The target is an iron-sulfur cluster biosynthesis family protein from Bacillaceae, and the sequence shown may be one domain of it. Proteins of this family help assemble iron-sulfur clusters. The binder is a nanobody, a single antibody domain that meets its target mainly through three loops, CDR1, CDR2 and CDR3. All structures and binding effects described here are computed predictions; none has been measured.

Target sequence: MYIEWTERAAEKIANKVQGKEGYLQLKYDTDGCGCVVSGVTALWLVNEPEEGTEKAETNGIPLYVEKSKMIFLDEVMKIDFVPEVNSFQLKSPNQILNPRMSYFNKI

Starting binder sequence: EVQLVESGGGLVQTGGSLRLSCTASGSISNFFQMGWYRQVPGTQYELVAGIWNNGNIRYEDSVKGRFTISRDNAKNTLYLQMNSLKPEDTGMYYCAGLPIGSIHLSWGQGTQVTVSS

Co-folded model of the target and the binder:
Amino acid sequence: MYIEWTERAAEKIANKVQGKEGYLQLKYDTDGCGCVVSGVTALWLVNEPEEGTEKAETNGIPLYVEKSKMIFLDEVMKIDFVPEVNSFQLKSPNQILNPRMSYFNKI
Amino acid sequence: EVQLVESGGGLVQTGGSLRLSCTASGSISNFFQMGWYRQVPGTQYELVAGIWNNGNIRYEDSVKGRFTISRDNAKNTLYLQMNSLKPEDTGMYYCAGLPIGSIHLSWGQGTQVTVSS
Repeated sequence: MYIEWTERAAEKIANKVQGKEGYLQLKYDTDGCGCVVSGVTALWLVNEPEEGTEKAETNGIPLYVEKSKMIFLDEVMKIDFVPEVNSFQLKSPNQILNPRMSYFNKI
Repeated sequence: EVQLVESGGGLVQTGGSLRLSCTASGSISNFFQMGWYRQVPGTQYELVAGIWNNGNIRYEDSVKGRFTISRDNAKNTLYLQMNSLKPEDTGMYYCAGLPIGSIHLSWGQGTQVTVSS
């Protein structure tokens, strides 16, 4: 699995994590309320990577991914930041996995 | 731990030029991104010019066409050529880089740039 940070996304995430210790995790959140909806990806800043995660290969910024959730993701993905909607975006050559991906501080 | 040391700041007249240098104690190829930041009064640091390890470059809008970022990997040095300087360019300029495998910037000590009218 390879995840590329764009320049805009890298700048934005570095600003959001400034002054905080921790790890970045690409969370596949399945807490969908009472529906059979597939999970929604988000960026989490955490004190420790959750059990069952592994470090994905990236172009520089480390990111942990849940091994059990990799089946819902693509082998090559890109994280961008879309200023017009003030949100991250997760995409691959095949699809847009999340057009408005949130960041959460879970420390 | 790679240390970053800035130089080249000073006092200059409006319309003048300065060249900032940032020398690393180790290889700058170990940075995903390096850049020049300035502190805006009452805010956090803003990226003035950045260069990524793939060679892509970005500038803040207010400096486009006036500032040029470059690097010399053999000398482990990052440069900022600042032309057509304005009083609003006055500030403390920092060299910083995001090491591959880190989420945190490594910072230099800063160099003062003062542009007189």

Residues are numbered sequentially along each chain, not by an antibody scheme.

The site on the target combines one face of a helix with neighboring loops and strands. The helix offers two acids, Glu7 and Glu11, with the small Ala10 and Ala14 on the same stretch and Asn15 and Val17 further along. Beside it lie the loop residues Gln18 to Gly22, the strand residues Tyr23, Leu24 and Leu45, and a second loop, Asn59 to Pro62. The surface is therefore part acidic and part greasy, with several glycines.

In the starting model, the binder's CDR2 faces the acidic end of the helix: Trp52 lies against target Glu7, while Asn54 and Asn56 hydrogen-bond to it. Phe32 in CDR1 covers target Ala10 and the Asn59 to Ile61 loop. In CDR3, Ile103 fills a nonpolar patch formed by target Val17, Leu24 and Pro62. This starting binder is the first parent sequence.

## Step 1: F32Y/N54D/S102I

It is F32Y/N54D/S102I that is being evaluated, and the resulting binder is predicted to be a looser binder of the target than the parent sequence. In the parent, Phe32 of CDR1 rests on target Ala10, Asn59, Gly60 and Ile61, Asn54 of CDR2 hydrogen-bonds to target Glu7, and Ser102 of CDR3 makes only slight contact with the Gly60 to Pro62 loop. The variant's model settles on no reliable placement, so its new contacts cannot be read. Asp54 would bring a negative charge towards the acidic Glu7, a plausible source of repulsion, but the three mutations are not separated here. The parent sequence stays as it was.

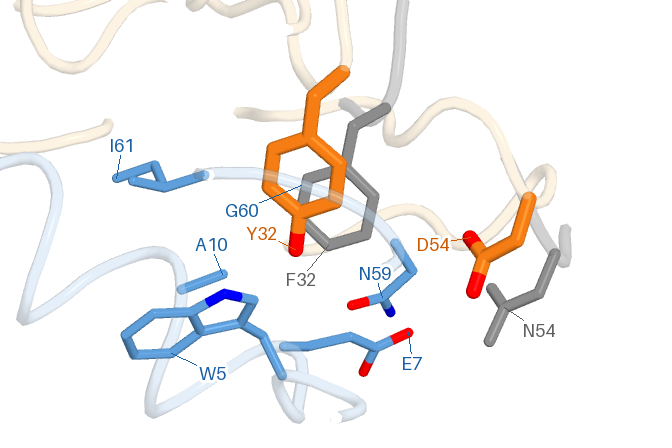
Close-up of F32Y and N54D, with the old side chains in gray, the new ones in orange and the target's Trp5, Glu7, Ala10, Asn59, Gly60 and Ile61 in blue. Throughout, dashed lines are the polar contacts of just the one model drawn; the text follows the consensus of the predictions, so the two can differ.

## Step 2: N53V/N56E/I103L

Relative to the parent sequence, N53V/N56E/I103L is predicted to make the interaction with the target weaker. Asn53 and Asn56 both belong to CDR2. The first only grazes target Asn59, whereas the second hydrogen-bonds to Glu7 and lies against it. Ile103, in CDR3, sits among target Val17, Leu24 and Pro62. No dependable pose emerges for the variant. As with an aspartate at 54, a glutamate at 56 would set like charges near each other, which may contribute; the shares of the other two mutations remain unknown. None of the three is kept.

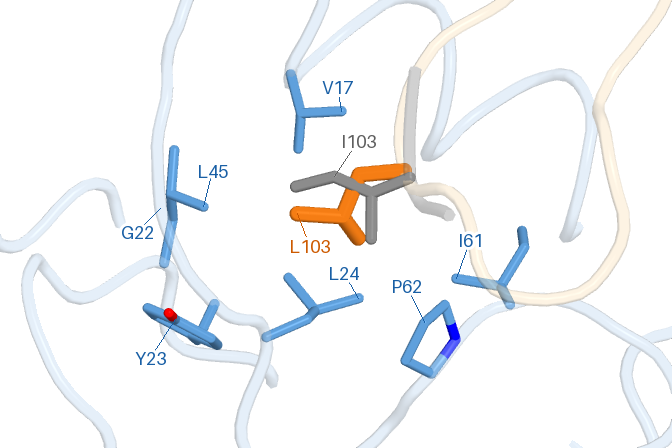
Close-up of I103L, with the target's Val17, Gly22, Tyr23, Leu24, Leu45, Ile61 and Pro62.

## Step 3: Q33L

Consider Q33L, which is predicted to improve binding. Position 33 lies in CDR1, next to Phe32. Neither the original glutamine nor the new leucine holds a steady contact with the target, so the contacts do not explain the gain. What changes for certain is the chemistry: a polar amide gives way to a nonpolar side chain. Q33L is carried forward into the new parent sequence.

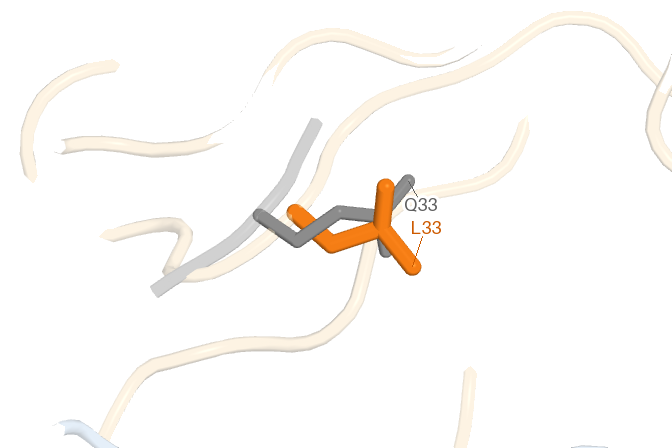
Close-up of Q33L, where no target residue is near enough to be drawn.

## Step 4: L105G

So, the L105G variant versus the parent sequence: the variant is predicted to bind far weaker. Leu105 stands near the end of CDR3 and rests on target Ala14, a small nonpolar residue on the helix. Glycine has no side chain to put there, and the variant yields no trustworthy pose. The likely reason is the loss of that nonpolar surface, perhaps along with a more flexible loop. Leu105 is retained.

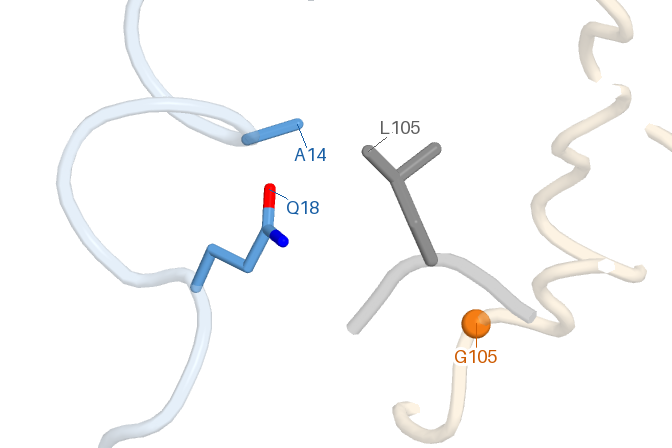
Close-up of L105G, laid onto the parent's pose, with the target's Ala14 and Gln18.

## Step 5: F32Y

It is F32Y that is being evaluated, and the resulting binder is predicted to be a far looser binder of the target than the parent sequence. This mutation appeared in step 1 with two others; now it stands alone. Phe32 lies over target Ala10, Asn59 and Gly60. Tyrosine keeps the aromatic ring and adds a hydroxyl, yet the model no longer finds a convincing placement. A polar group at the edge of a largely nonpolar contact may carry a cost that nothing repays. Phe32 stays.

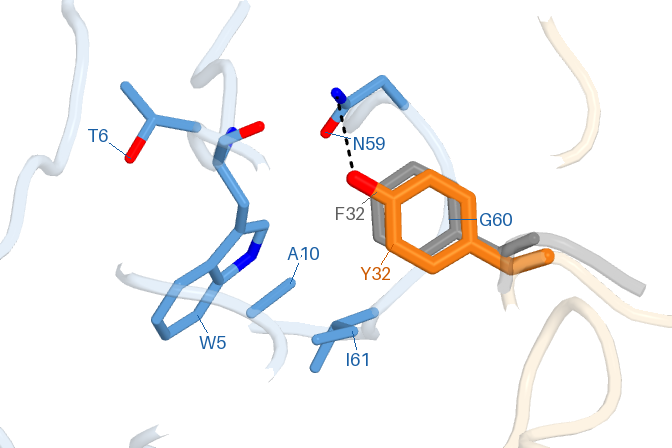
Close-up of F32Y, with the target's Trp5, Thr6, Ala10, Asn59, Gly60 and Ile61.

## Step 6: F32I/R58Y/I103V

Relative to the parent sequence, F32I/R58Y/I103V is predicted to make the interaction with the target far weaker. Phe32 (CDR1) covers Ala10, Asn59 and Gly60 of the target, and Ile103 (CDR3) fills the patch of Val17, Leu24 and Pro62. Arg58, in CDR2, sits near target Arg8, a pairing of like charges. Removing that arginine should relieve repulsion, so this pairing does not account for the loss. Isoleucine and valine are both smaller than the residues they replace, and reduced nonpolar coverage is a possible cause. With no clear pose and three mutations together, the blame cannot be divided. The parent sequence is unchanged.

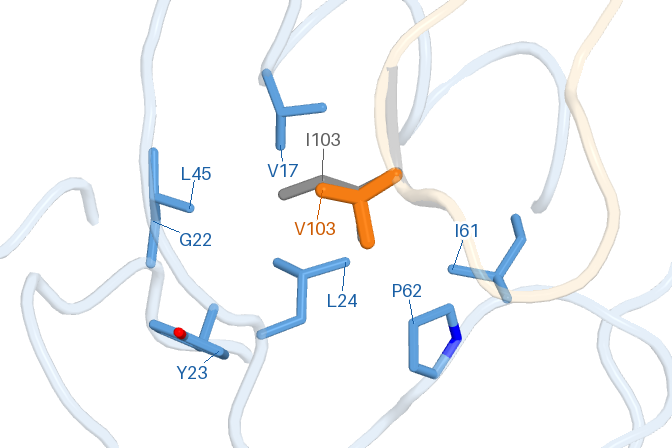
Close-up of I103V, laid onto the parent's pose, with the target's Val17, Gly22, Tyr23, Leu24, Leu45, Ile61 and Pro62.

## Step 7: W52F/R58N/I103V

Consider W52F/R58N/I103V, which is predicted to worsen binding by a wide margin. Trp52 of CDR2 lies against target Glu7, Arg58 sits near target Arg8, and Ile103 occupies the Val17, Leu24 and Pro62 patch. Each replacement is smaller than the original, so the variant may cover less of the target, but its pose is too uncertain to show where. I103V now appears in two losing combinations, which is suggestive without being proof. All three mutations are dropped.

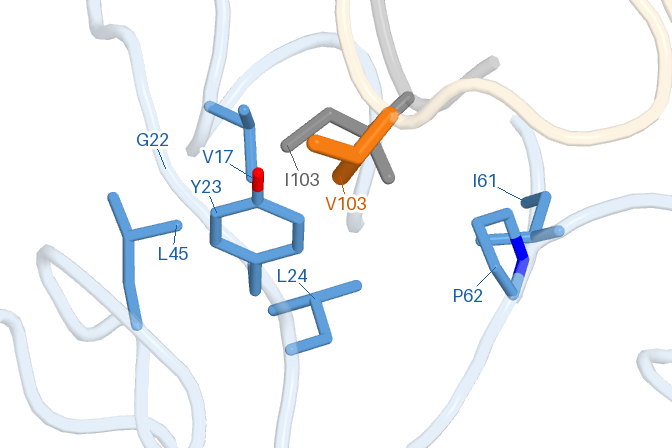
Close-up of I103V, with the target's Val17, Gly22, Tyr23, Leu24, Leu45, Ile61 and Pro62.

## Step 8: G101W/S102M/L105F

So, the G101W/S102M/L105F variant versus the parent sequence: the variant is predicted to bind far weaker. All three positions are in CDR3. Gly101 forms a backbone-to-backbone hydrogen bond with target Gly60, Ser102 lightly meets the Gly60 to Pro62 loop, and Leu105 rests on target Ala14. Every replacement is larger, and crowding is a reasonable inference, most of all where tryptophan takes the place of glycine. The variant has no well-defined pose, so the effects cannot be told apart. CDR3 remains as it was.

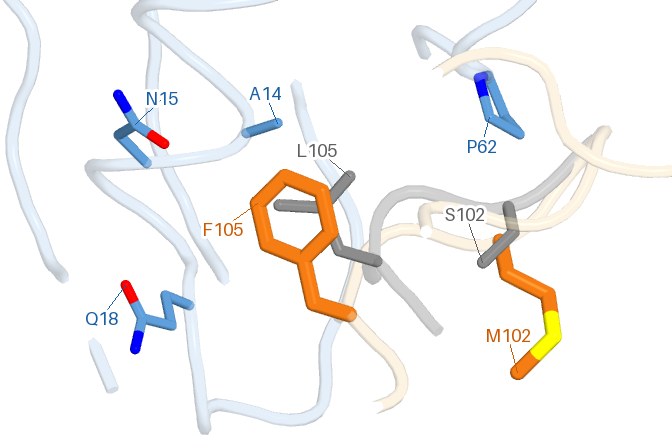
Close-up of L105F and S102M, with the target's Ala14, Asn15, Gln18 and Pro62.

## Step 9: F32L/W52F/H104S

It is F32L/W52F/H104S that is being evaluated, and the resulting binder is predicted to be a tighter binder of the target than the parent sequence. Leu32 in CDR1 now lies on target Gly60 and Ile61, where Phe32 had covered Ala10, Asn59 and Gly60. In CDR2, Phe52 keeps the contact with Glu7 and adds Ala10. In CDR3, the side chain of Ser104 still hydrogen-bonds to the backbone of target Lys20, as that of His104 did, but no longer lies along Lys20. Ile103 also reaches target Gly22. The nonpolar and hydrogen-bonding roles are thus preserved with smaller side chains, which may suit the site, though no single mutation can claim the gain. All three enter the parent sequence.

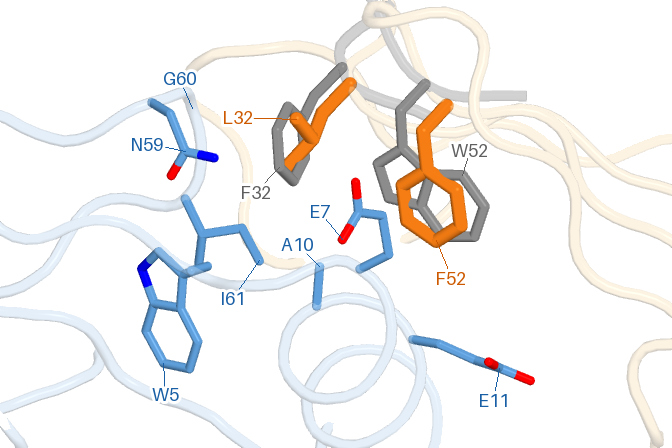
Close-up of F32L and W52F, with the target's Trp5, Glu7, Ala10, Glu11, Asn59, Gly60 and Ile61.

## Step 10: I100W

Relative to the parent sequence, I100W is predicted to make the interaction with the target far weaker. Ile100 sits in CDR3 against target Gly60, and Trp100 touches the same glycine. The listed contact is unchanged, so it does not explain the loss. The much larger size of tryptophan may strain the loop or its surroundings. Ile100 is kept.

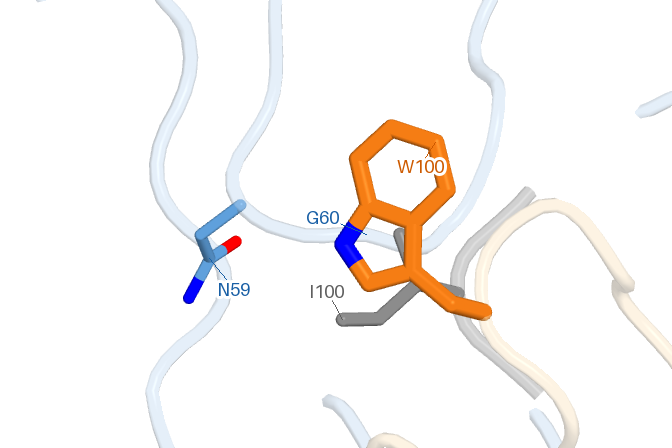
Close-up of I100W, with the target's Asn59 and Gly60.

## Step 11: I103F

Consider I103F, which is predicted to worsen binding by a wide margin. Ile103 of CDR3 nestles among target Val17, Gly22, Leu24 and Pro62. Phe103 keeps the first three but loses Pro62, and nearby the hydrogen bond from Ser104 to the backbone of target Lys20 disappears. Phenylalanine is just as nonpolar, so its larger size is the more likely problem. The parent sequence keeps isoleucine.

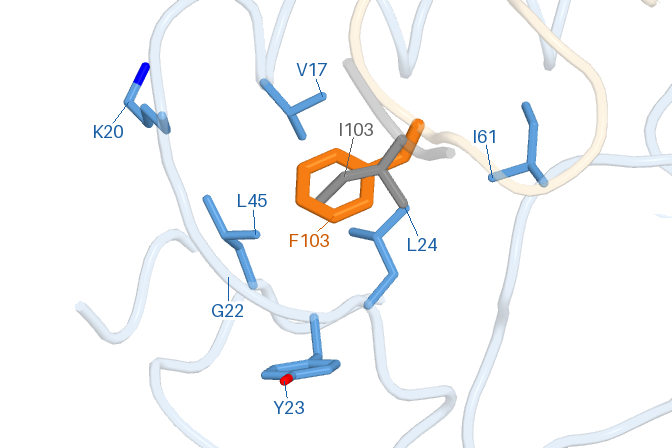
Close-up of I103F, with the target's Val17, Lys20, Gly22, Tyr23, Leu24, Leu45 and Ile61.

## Step 12: F52K/L98M/P99Q

So, the F52K/L98M/P99Q variant versus the parent sequence: the variant is predicted to bind far weaker. Phe52 (CDR2) covers target Glu7 and Ala10, Leu98 (CDR3) rests on target Ile61, and Pro99 beside it just meets Gly60. After the change, no pose can be relied on. Lysine might be expected to welcome the acidic Glu7, but it also gives up an aromatic ring; whether that matters most cannot be decided from this combination. Nothing is carried forward.

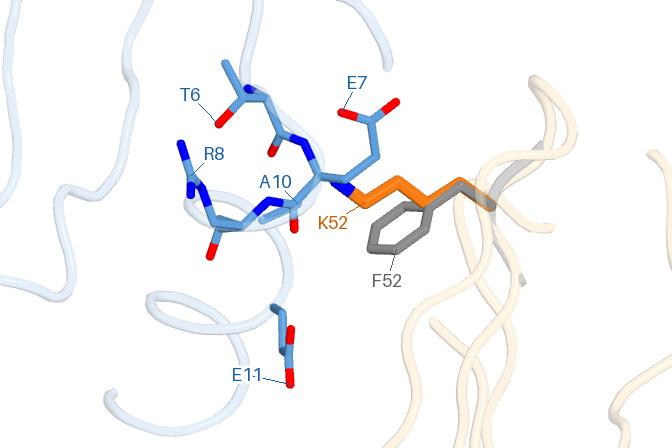
Close-up of F52K, laid onto the parent's pose, with the target's Thr6, Glu7, Arg8, Ala10 and Glu11.

## Step 13: F52K

It is F52K that is being evaluated, and the resulting binder is predicted to be a far looser binder of the target than the parent sequence. Here the CDR2 mutation from step 12 is isolated, and it suffices for a large predicted loss. Phe52 lies on target Glu7 and Ala10, while the lysine variant has no settled pose. An opposite charge near Glu7 evidently does not compensate in the model, probably because the nonpolar ring is lost. Phe52 remains.

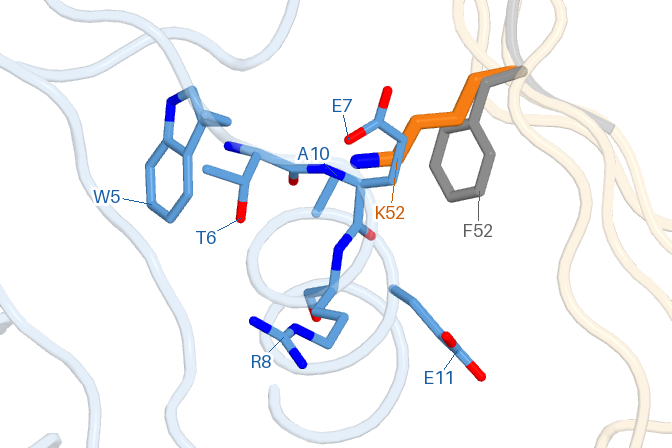
Close-up of F52K, laid onto the parent's pose, with the target's Trp5, Thr6, Glu7, Arg8, Ala10 and Glu11.

## Step 14: N54T

Relative to the parent sequence, N54T is predicted to make the interaction with the target stronger. Position 54 is in CDR2, facing target Glu7. Asparagine hydrogen-bonds to that acid, and threonine, also polar and uncharged, does the same. Elsewhere, the binder's framework residue Tyr37 gains a hydrogen bond to target Asn15. That extra bond may account for part of the improvement, though its link to position 54 is not evident. N54T joins the parent sequence.

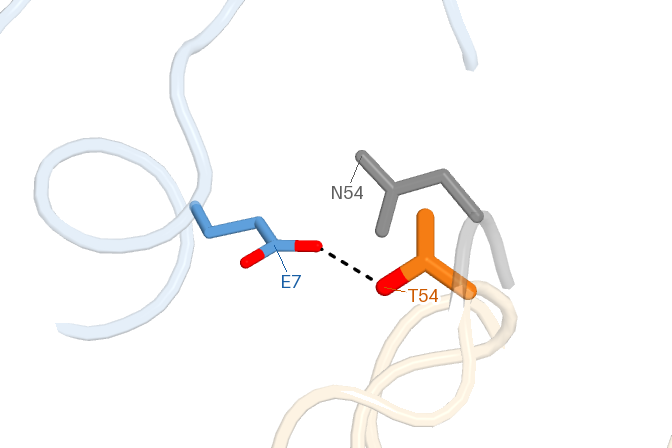
Close-up of N54T, with the target's Glu7.

## Step 15: G101V

Consider G101V, which is predicted to worsen binding by a wide margin. Gly101 in CDR3 joins target Gly60 through a backbone-to-backbone hydrogen bond. Val101 loses it and merely skims Pro62. The disturbance spreads: Leu32 leaves target Ile61, and Ile103 leaves Pro62. Even a modest side chain seems too bulky for this close approach. Gly101 stays.

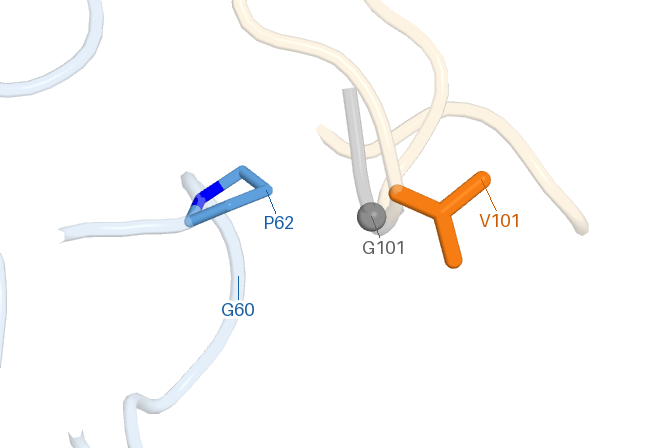
Close-up of G101V, with the target's Gly60 and Pro62.

## Step 16: F52Q

So, the F52Q variant versus the parent sequence: the variant is predicted to bind far weaker. Both Phe52 and Gln52 lie against target Glu7, so the contact survives in name while its character changes from aromatic to polar. Arg58 also ends up near target Arg8, an unfavorable pairing. Together with the lysine result, this suggests that a nonpolar ring is what matters at this CDR2 position. Phe52 is retained.

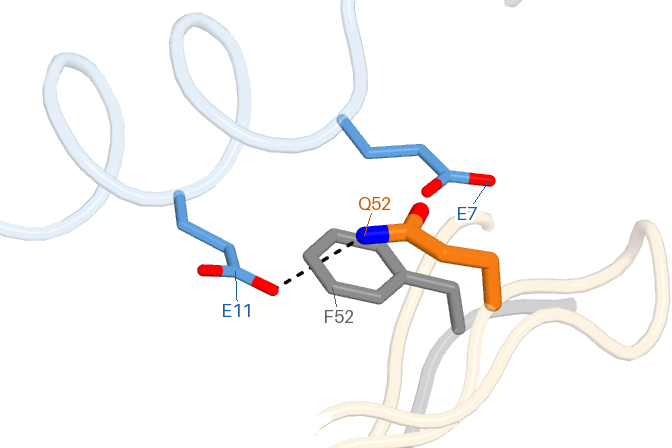
Close-up of F52Q, with the target's Glu7 and Glu11.

## Step 17: L33Y/F52W/S104H

It is L33Y/F52W/S104H that is being evaluated, and the resulting binder is predicted to be a far looser binder of the target than the parent sequence. The mutated positions themselves keep plausible contacts. Tyr33 (CDR1) stays on target Glu11, as Leu33 does; Trp52 (CDR2) holds Glu7 and adds Ala10; His104 (CDR3) still hydrogen-bonds to the backbone of Lys20, trading Gly19 for Val17 and Lys20. The losses lie elsewhere: Tyr37 to Asn15, Leu47 to Glu11, and Thr54 to Glu7. Three larger side chains may shift the binder slightly, but their effects are not separated. The parent sequence stands.

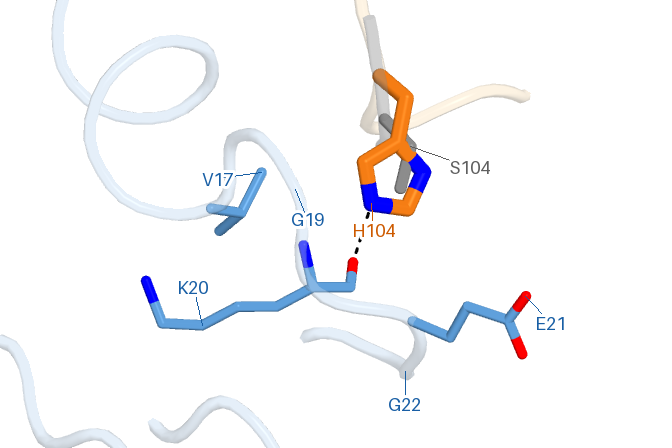
Close-up of S104H, with the target's Val17, Gly19, Lys20, Glu21 and Gly22.

## The resulting binder

The best design is the parent sequence as it stood after step 14, carrying F32L, Q33L, W52F, N54T and H104S. It is predicted to bind far better than the starting binder, and its modelled interface is well defined. In this model, Arg58 forms a salt bridge with target Glu11.

Final binder sequence: EVQLVESGGGLVQTGGSLRLSCTASGSISNFLLMGWYRQVPGTQYELVAGIFNTGNIRYEDSVKGRFTISRDNAKNTLYLQMNSLKPEDTGMYYCAGLPIGSISLSWGQGTQVTVSS

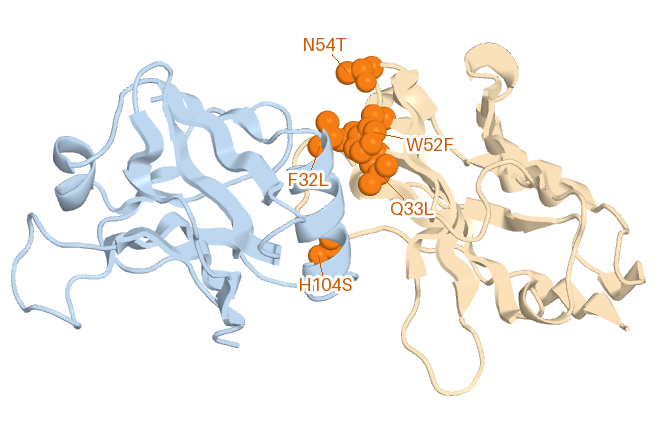
The whole complex, with the target in pale blue, the binder in pale orange and the side chains that differ from the start as orange spheres.

## What this target wants from a binder

The predictions favor a binder that meets the acidic helix with an aromatic residue flanked by uncharged polar ones. At position 52, phenylalanine serves well, and lysine and glutamine each cost a great deal when tested alone; tryptophan was never compared with it in isolation. Threonine is preferred to asparagine at 54. Asn56 keeps its bond to Glu7, and acids at 54 or 56 look risky, though they were tried only in combinations. Arg58 is worth keeping for its salt bridge with Glu11.

CDR3 needs precise sizes. Gly101 should stay glycine, since valine alone is very costly. Isoleucine is favored over phenylalanine at 103 and over tryptophan at 100; leucine and valine at 103 failed only alongside other changes. Leu105 should not be cut back to glycine. At 104, a small hydrogen-bonding serine works, but its advantage over histidine is not isolated.

In CDR1, leucine at 33 is favored over glutamine. Position 32 calls for a nonpolar side chain: tyrosine is heavily penalized there, while leucine arrived within a successful combination. Overall, the predictions favor compact nonpolar contacts and neutral hydrogen bonds, and advise against added bulk near the glycine-rich loops, negative charge near Glu7, and polar replacements where the binder covers greasy surface.